Substitutions in an antibody Fv against a STAS domain-containing protein

Our target was a STAS domain-containing protein from an Acidobacteriota bacterium.

Target sequence: MSRQDKERKLRLSLETRVTEDVTVICCKGRIAYGAEAAALSGEFAELAPQIRRVVIDLTGVELIDAAGLGALISVALTAQASQCSVTLAAPGGLIRQLLELTRLTSVFELYPTLDAATVASRGQAA

Starting Fv, numbered sequentially along each chain: VH: QVQLVQSGGGLVQPGGSLRVSCAASGFIFISNTMDWVRQAPGKGFEWVGRSRSKAKKFTTEYAASVRGRFTISRHTSEDLLYLELNTVKTEDTAVYFCARNIIIYDDDGNPYFTPAIWGQGTMVTVSS VL: DIQMTQSPSSVSASVGDRVIITCRASQGIDGDLAWYQQKPGRAPRLLIYDAITLDSGVPSRFSGRGSGTEFTLTINSLQPEDFATYYCQQIYSLPLTFGGGTKVEIK

Modelled complex:
């Protein structure tokens, strides 16, 4: 990886899939800067009428800033309004610490792996 | 798992019509932008057209080479994507692939779509 | 339309070799470029998108670089399963357009 490539940060990418009645939103890059953060909450809002159980996979997420935290709170509010459960999975160490410090762990159940989050999501009524 | 299973295709005479189908599973079909891409035998790829998600009212776009002759549509209750080929020409002979996209957002929140998961392909042969 | 020019058209290589494939766009496309692997009779497999991001499950020996008009795909230690044809594709604007392909063959 060249010095220039190393300095170029990943943009937010999203991909969804359905596994055993759980919808997984796979996030990579960053959940940050107003418009990118809003893209996550917007994608969730589009999906919410169609689904009941969601895991947000944070495995590939390198950064969440204040706008990103706001987007996650918006997801929680939309989920409540749509009777949809949302679980967070596999944050890196820094992201996990951020979620704990900001008390988003009181809003979302957080699991260390995608598999654990998926199992927990299936065990809960939406 | 995300899967796209294609059916249809076969032999058709120039000027004829046929339909290629793409059955989606493992994702929320109506919330995804979908593409059709073709590959002539021994050649590279040519994008054919796109159907946007339900949020964009399934609007479609087509390559100039097929506009007015091909139609992309969906059977949303069955998670089926269709490509209807009408007034076909020998130049339309190709393997046709459907694809589902990964979405990438720029700093302004604009989406860009990358064909990521592809169906197995359906051969369409246009021959007199 | 954005023309994508790929080079070389073919490469003869041995297992363990480093292979570099170049893709040039006829205009600036920022980082809006994908790389695909295709084996005969099969659908393409996405390797890299956004010029540099590995798709899930793609081995780390694959890497992408570039922005603007010039892009490269590198295979750092060629494995037997990597003998295939590779294509670049721009996603900057419709119509989506592809490079002509690079066939990586066993020496």

All the structures and outcomes here were computed, and none was measured in the laboratory.

We began with heavy-chain Phe27Glu, in CDR-H1, where the phenylalanine only grazed target Thr16, Arg17 and Val18. If I had to sum up the prediction in a word, it would be worse. The glutamate made no salt bridge with target Arg17, and the backbone hydrogen bond from heavy-chain Gly26 to target Val18 disappeared, along with some nearby packing. The ring had probably been holding the loop in shape.

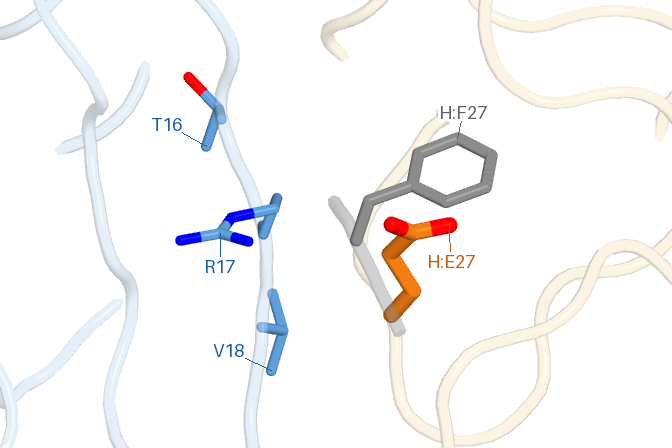
Heavy-chain Phe27Glu near target Thr16, Arg17 and Val18, with the old side chain gray, the new one orange and the target's residues blue. Dashes in these pictures mark polar contacts in a single prediction; the text goes by what most predictions agree on, which may be fewer bonds.

Next came heavy-chain Ile102Asn+Asp108Met, both in CDR-H3. The isoleucine packed against target Glu15, while the aspartate brushed target Ala35. The mutant's predicted affinity, set against the baseline, which was still the starting design, came out behind. Neither new side chain made firm contact, and heavy-chain Asp107 lost its salt bridge to target Arg30. A smaller, polar residue at 102 may have supported the loop less well, though either substitution could have been responsible.

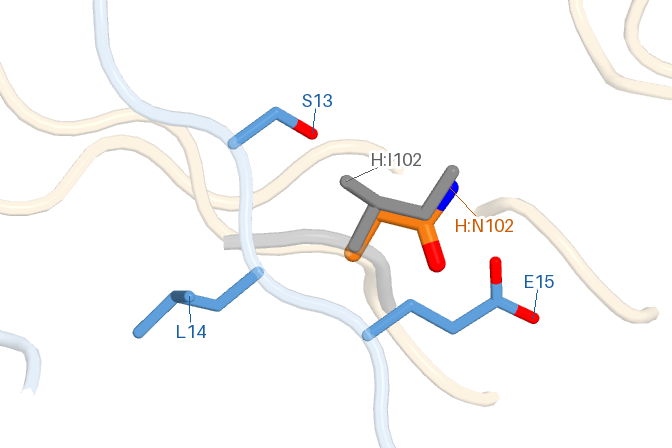
Heavy-chain Ile102Asn beside target Ser13, Leu14 and Glu15.

We then had heavy-chain Ile28Asp with light-chain Leu54Ser+Asp55Leu. Ile28 rested on target Val18, Leu47, Gln50 and Ile51. In CDR-L2, Leu54 made a backbone hydrogen bond to target Lys28, and Asp55 sat near the like charge of target Glu15. This mutant was worth a look because it severely impaired predicted binding. The backbone bond survived and the charge clash was gone, but Asp28 kept only target Leu47. I suspect that a charge on this largely hydrophobic patch was costly, though it was not tested alone.

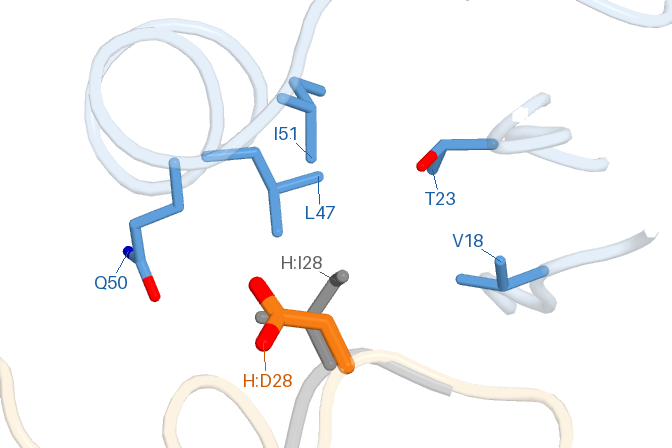
Heavy-chain Ile28Asp with target Val18, Thr23, Leu47, Gln50 and Ile51.

In heavy-chain Ser31His+Ile102Phe, the original serine lay lightly against the target helix from Glu43 to Gln50, and the isoleucine against target Glu15. The computed verdict was affinity-reducing. His31 gained a hydrogen bond to target Glu43 and packed on Leu47, and Phe102 still met target Glu15. However, heavy-chain Ile28, Ile30 and Ala55 each lost packing on the helix, so the larger rings may have displaced their neighbors.

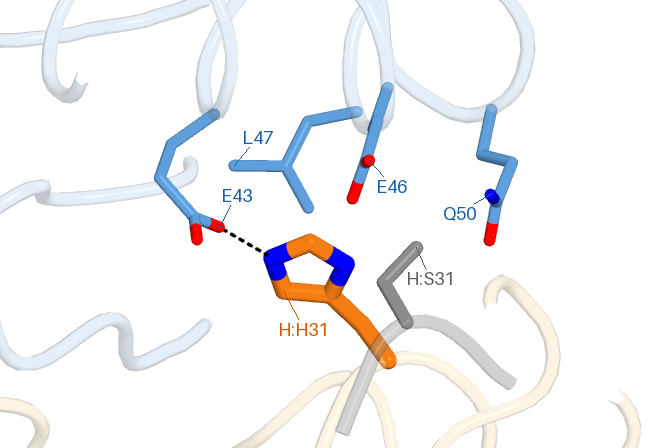
Heavy-chain Ser31His facing target Glu43, Glu46, Leu47 and Gln50.

Heavy-chain Ala55Leu+Ile103Met came with light-chain Ile52Asn. Ala55, in CDR-H2, touched target Glu46, Ile103 paired its backbone with target Leu14, and Ile52 packed on target Leu10. In a word or two, the prediction was much worse. Met103 kept the backbone bond, but Leu55 hardly reached the glutamate, and both Asn52 and light-chain Thr53 let go of target Leu10. Losing that hydrophobic contact plausibly contributed.

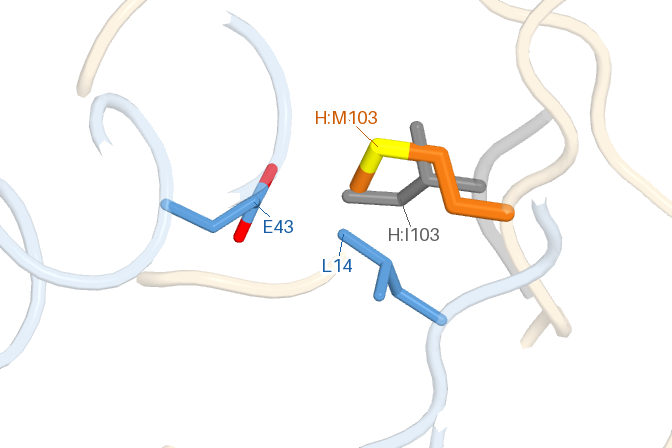
Heavy-chain Ile103Met with target Leu14 and Glu43.

Then came heavy-chain Ser53Asn+Ile104Val+Asp108Pro. Ser53 hydrogen-bonded to target Glu46, Ile104 leaned on target Arg11, and Asp108 skimmed target Ala35. Modelled affinity came out about even with the baseline, which stayed in place. Each replacement did what its predecessor had done, probably because asparagine can also donate a hydrogen bond, valine is also branched and hydrophobic, and position 108 had little contact to lose.

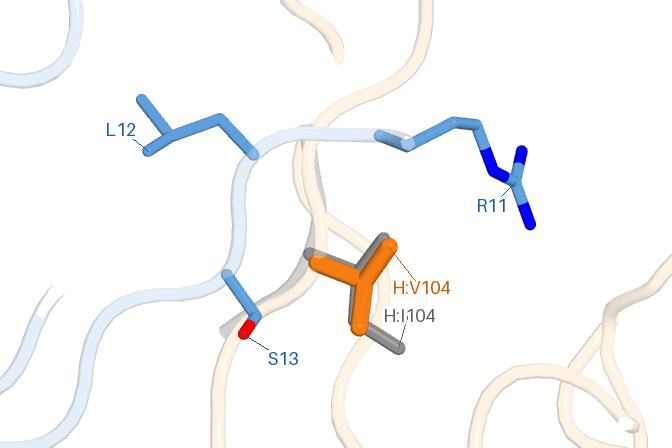
Heavy-chain Ile104Val alongside target Arg11, Leu12 and Ser13.

Heavy-chain Arg100Asn+Tyr105Phe changed well-connected CDR-H3 residues. The arginine made a salt bridge with target Glu15 and a hydrogen bond to the backbone of target Thr16. The tyrosine paired its backbone with target Leu12 and packed on Leu12, Leu14 and Ala39. This pair deserved attention because it improved predicted binding, and it became the baseline. Asn100 had no stable contact, while Phe105 kept all of the tyrosine's. A ring without a hydroxyl may suit that hydrophobic spot, but the contacts did not explain the gain.

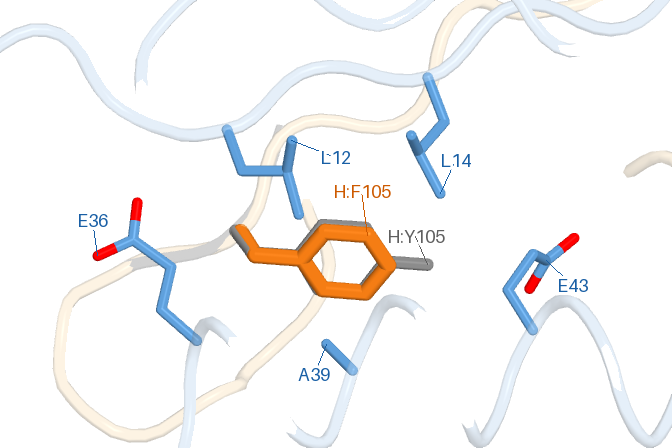
Heavy-chain Tyr105Phe among target Leu12, Leu14, Glu36, Ala39 and Glu43.

On that background we tried heavy-chain Ile102His+Asp106Lys. The isoleucine still packed on target Glu15, and the aspartate lay loosely by target Arg11 and Glu36. We annotated the prediction as strongly affinity-reducing. The mutant could not be placed reliably on the target, so I have no new contacts to describe. Disturbed packing at 102 or a positive charge near target Arg11 might have been to blame.

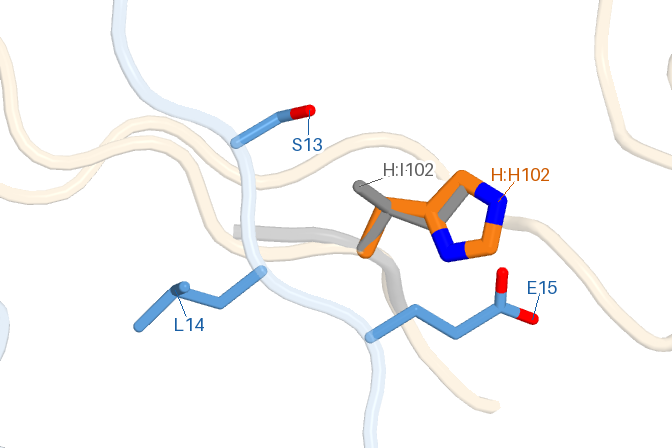
Heavy-chain Ile102His, laid onto the earlier design's pose, with target Ser13, Leu14 and Glu15.

Next was heavy-chain Ser31Met+Ile102Arg+Asp107Asn. In this baseline Ser31 packed on target Glu46 and Ile102 on target Glu15, while Asp107 bridged to target Arg30, close to the like-charged Glu36. My short summary of the prediction would be far worse. Again the binding arrangement was uncertain. Every mutant that replaced Ile102 had fallen behind, which suggested that isoleucine fitted well there, although other substitutions always came with it.

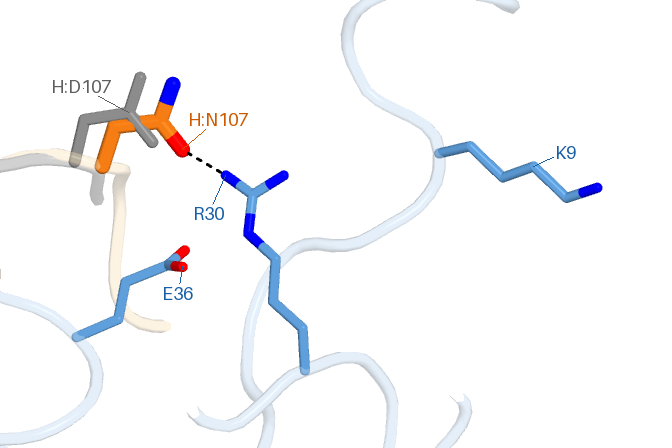
Heavy-chain Asp107Asn with target Lys9, Arg30 and Glu36.

Light-chain Asp32Asn altered a CDR-L1 residue that formed a salt bridge with target Arg11. Its expected affinity was roughly level with the baseline, and it was not carried forward. The asparagine hydrogen-bonded to the same arginine, so a negative charge at this position seemed dispensable.

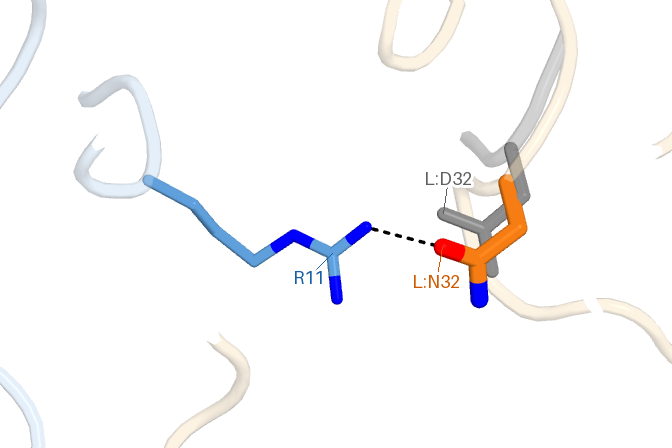
Light-chain Asp32Asn next to target Arg11.

Heavy-chain Asp107Gly removed the side chain that sat between an attraction to target Arg30 and a repulsion from target Glu36. It merited a look because it impaired modelled binding. The glycine made no lasting contact, and the antibody shifted on the target. The salt bridge may have been worth more than the repulsion cost, or glycine may have loosened the loop.

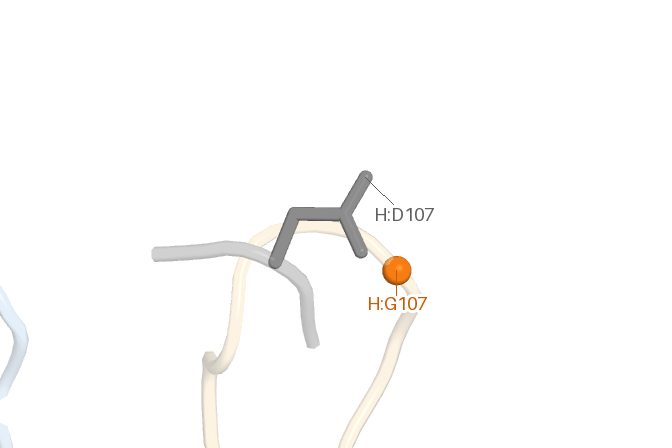
Heavy-chain Asp107Gly, with the old binder laid onto the new pose and no target residue close enough to be drawn.

Heavy-chain Ile28Ala shortened the side chain lying on target Val18, Leu47, Gln50 and Ile51. The computed label was strongly affinity-reducing, and no trustworthy arrangement of the complex emerged. Because this substitution stood alone, it pointed directly to Ile28. Alanine was presumably too small to cover the patch, a reading consistent with the earlier loss of packing with aspartate.

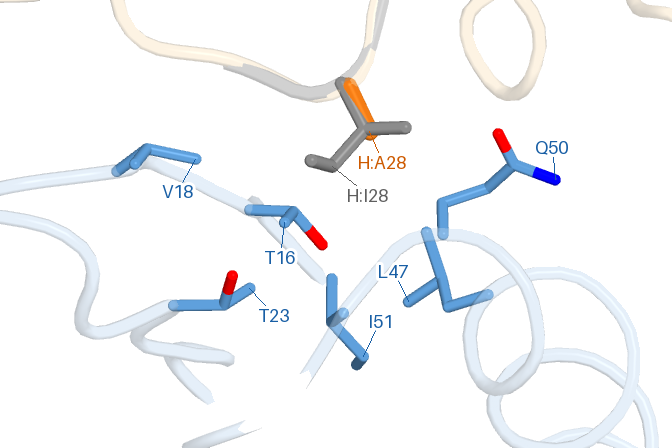
Heavy-chain Ile28Ala, laid onto the earlier design's pose, with target Thr16, Val18, Thr23, Leu47, Gln50 and Ile51.

We then combined heavy-chain Asn100Arg+Asp107Glu with light-chain Gly31Thr. Asn100 had no stable partner, Asp107 bridged to target Arg30, and Gly31 only grazed target Arg8 and Arg11. In a word, the prediction was better, and this became the baseline, with Phe105 retained. The restored Arg100 regained target Glu15 and Thr16, and Thr31 hydrogen-bonded to target Arg11. Glu107 kept the salt bridge and packed on target Tyr33, its extra length apparently avoiding the clash with Glu36. Any of these could have helped.

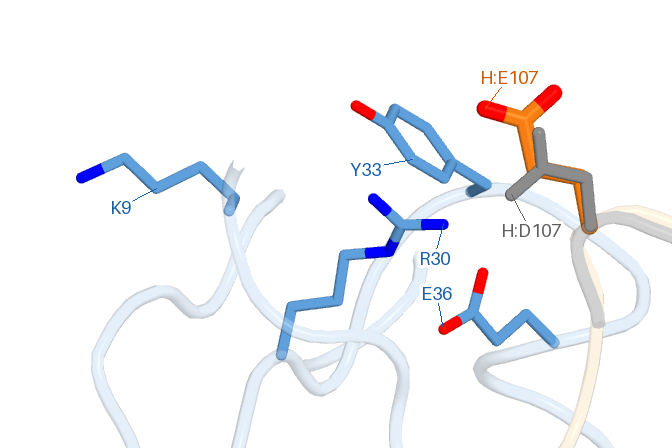
Heavy-chain Asp107Glu with target Lys9, Arg30, Tyr33 and Glu36.

Heavy-chain Ile104Asn came with light-chain Tyr49His. The isoleucine packed on target Arg11, and the tyrosine, a framework residue, both packed on and hydrogen-bonded to target Ser13. Predicted affinity came out far behind the baseline. Both replacements made only faint contact, and target Arg11 also lost its bonds to light-chain Thr31 and Asp50. Ile104 may have held the arginine in place for them, but the loss of the tyrosine could have mattered as much.

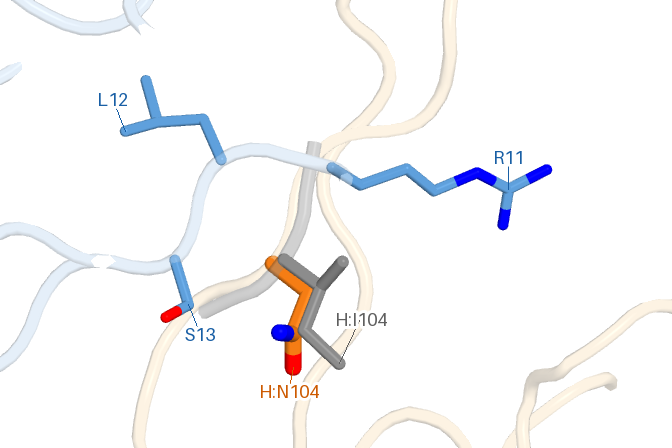
Heavy-chain Ile104Asn near target Arg11, Leu12 and Ser13.

Heavy-chain Ser31Tyr enlarged a residue that now just brushed target Glu46, Leu47 and Gln50. What made it interesting was that predicted binding hardly moved, leaving the baseline unchanged. The ring packed on those same residues, but heavy-chain Ile28 lost target Gln50 and Ile51, and heavy-chain Ser53 lost its bond to target Glu46. As with histidine, bulk here seemed to trade one contact for another.

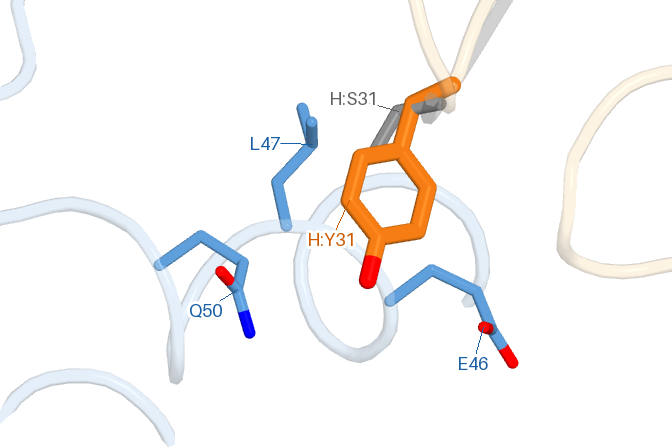
Heavy-chain Ser31Tyr against target Glu46, Leu47 and Gln50.

In heavy-chain Ile104Thr+Gly109Asn, the original isoleucine lay on target Arg11, and the glycine passed close to target Ala35 and Glu36. The prediction went down as strongly affinity-reducing. The antibody shifted, Thr104 had no stable contact, Asn109 met target Ile73, and heavy-chain Phe105 lost part of its packing. Since valine had been tolerated at 104, polarity there looked like a problem, although replacing the glycine could also have bent the loop.

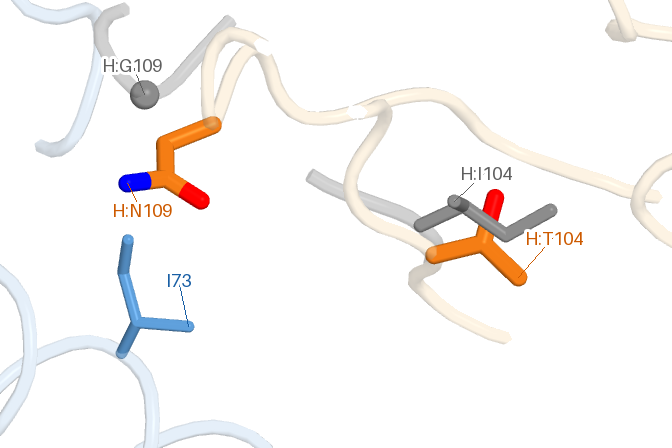
Heavy-chain Ile104Thr+Gly109Asn with target Ile73, the old binder laid onto the new pose.

Light-chain Asp32Phe replaced the aspartate that bridged to target Arg11. My one-word summary of the prediction would be better, and the substitution was kept. The phenylalanine packed on the arginine, while light-chain Asp30 picked up a salt bridge to it. An aromatic ring can lie favorably against arginine, so the antibody probably gained packing while a neighbor supplied the charge. That fitted the neutral result with asparagine.

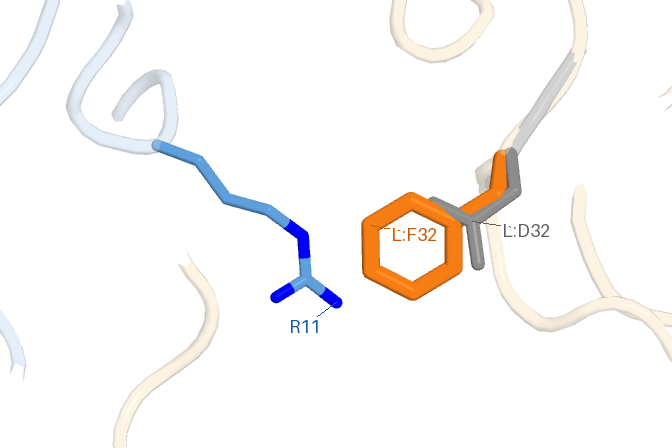
Light-chain Asp32Phe beside target Arg11.

That mutant was the best design overall, predicted to bind far better than the start and with a confidently modelled interface. It carried heavy-chain Tyr105Phe+Asp107Glu and light-chain Gly31Thr+Asp32Phe, with heavy-chain Arg100 back as it began.

Final sequence: VH: QVQLVQSGGGLVQPGGSLRVSCAASGFIFISNTMDWVRQAPGKGFEWVGRSRSKAKKFTTEYAASVRGRFTISRHTSEDLLYLELNTVKTEDTAVYFCARNIIIFDEDGNPYFTPAIWGQGTMVTVSS VL: DIQMTQSPSSVSASVGDRVIITCRASQGIDTFLAWYQQKPGRAPRLLIYDAITLDSGVPSRFSGRGSGTEFTLTINSLQPEDFATYYCQQIYSLPLTFGGGTKVEIK

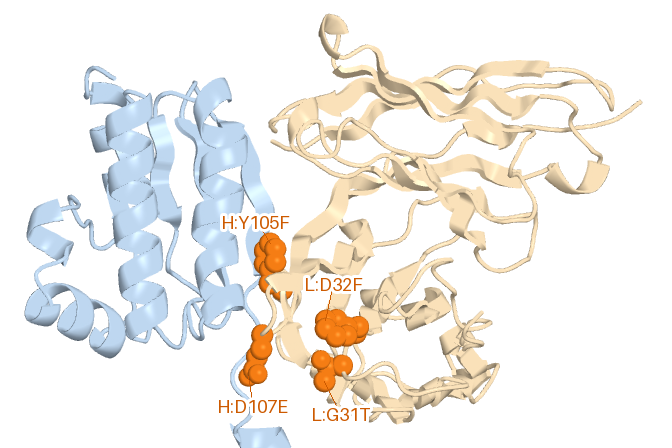
The whole final complex, with the target pale blue, the binder pale orange and the side chains that differ from the start as orange spheres.

So what did this target want? The predictions favored a CDR-H3 whose backbone paired with target Leu12 and Leu14 through heavy-chain 105 and 103, with isoleucine at 102, isoleucine or valine at 104, and an aromatic ring at 105. They favored a large hydrophobic side chain at heavy-chain 28, covering target Val18, Leu47 and Ile51, and phenylalanine beside it at 27. An acidic residue at heavy-chain 107 did well, though the final glutamate packed on target Tyr33 and no longer showed the bridge to Arg30. Heavy-chain Arg100 paired with target Glu15, but one improved mutant had managed without it.

On the light chain, the predictions favored surrounding target Arg11 with a ring at 32, a hydrogen-bonding side chain at 31 and aspartates at 30 and 50, while keeping Tyr49 on target Ser13 and Ile52 on target Leu10. They argued against shrinking heavy-chain Ile28 or putting glycine at 107, and gave no reward for bulk at heavy-chain 31. They also disfavored polar replacements for the contacting isoleucines, although that evidence came from combined substitutions.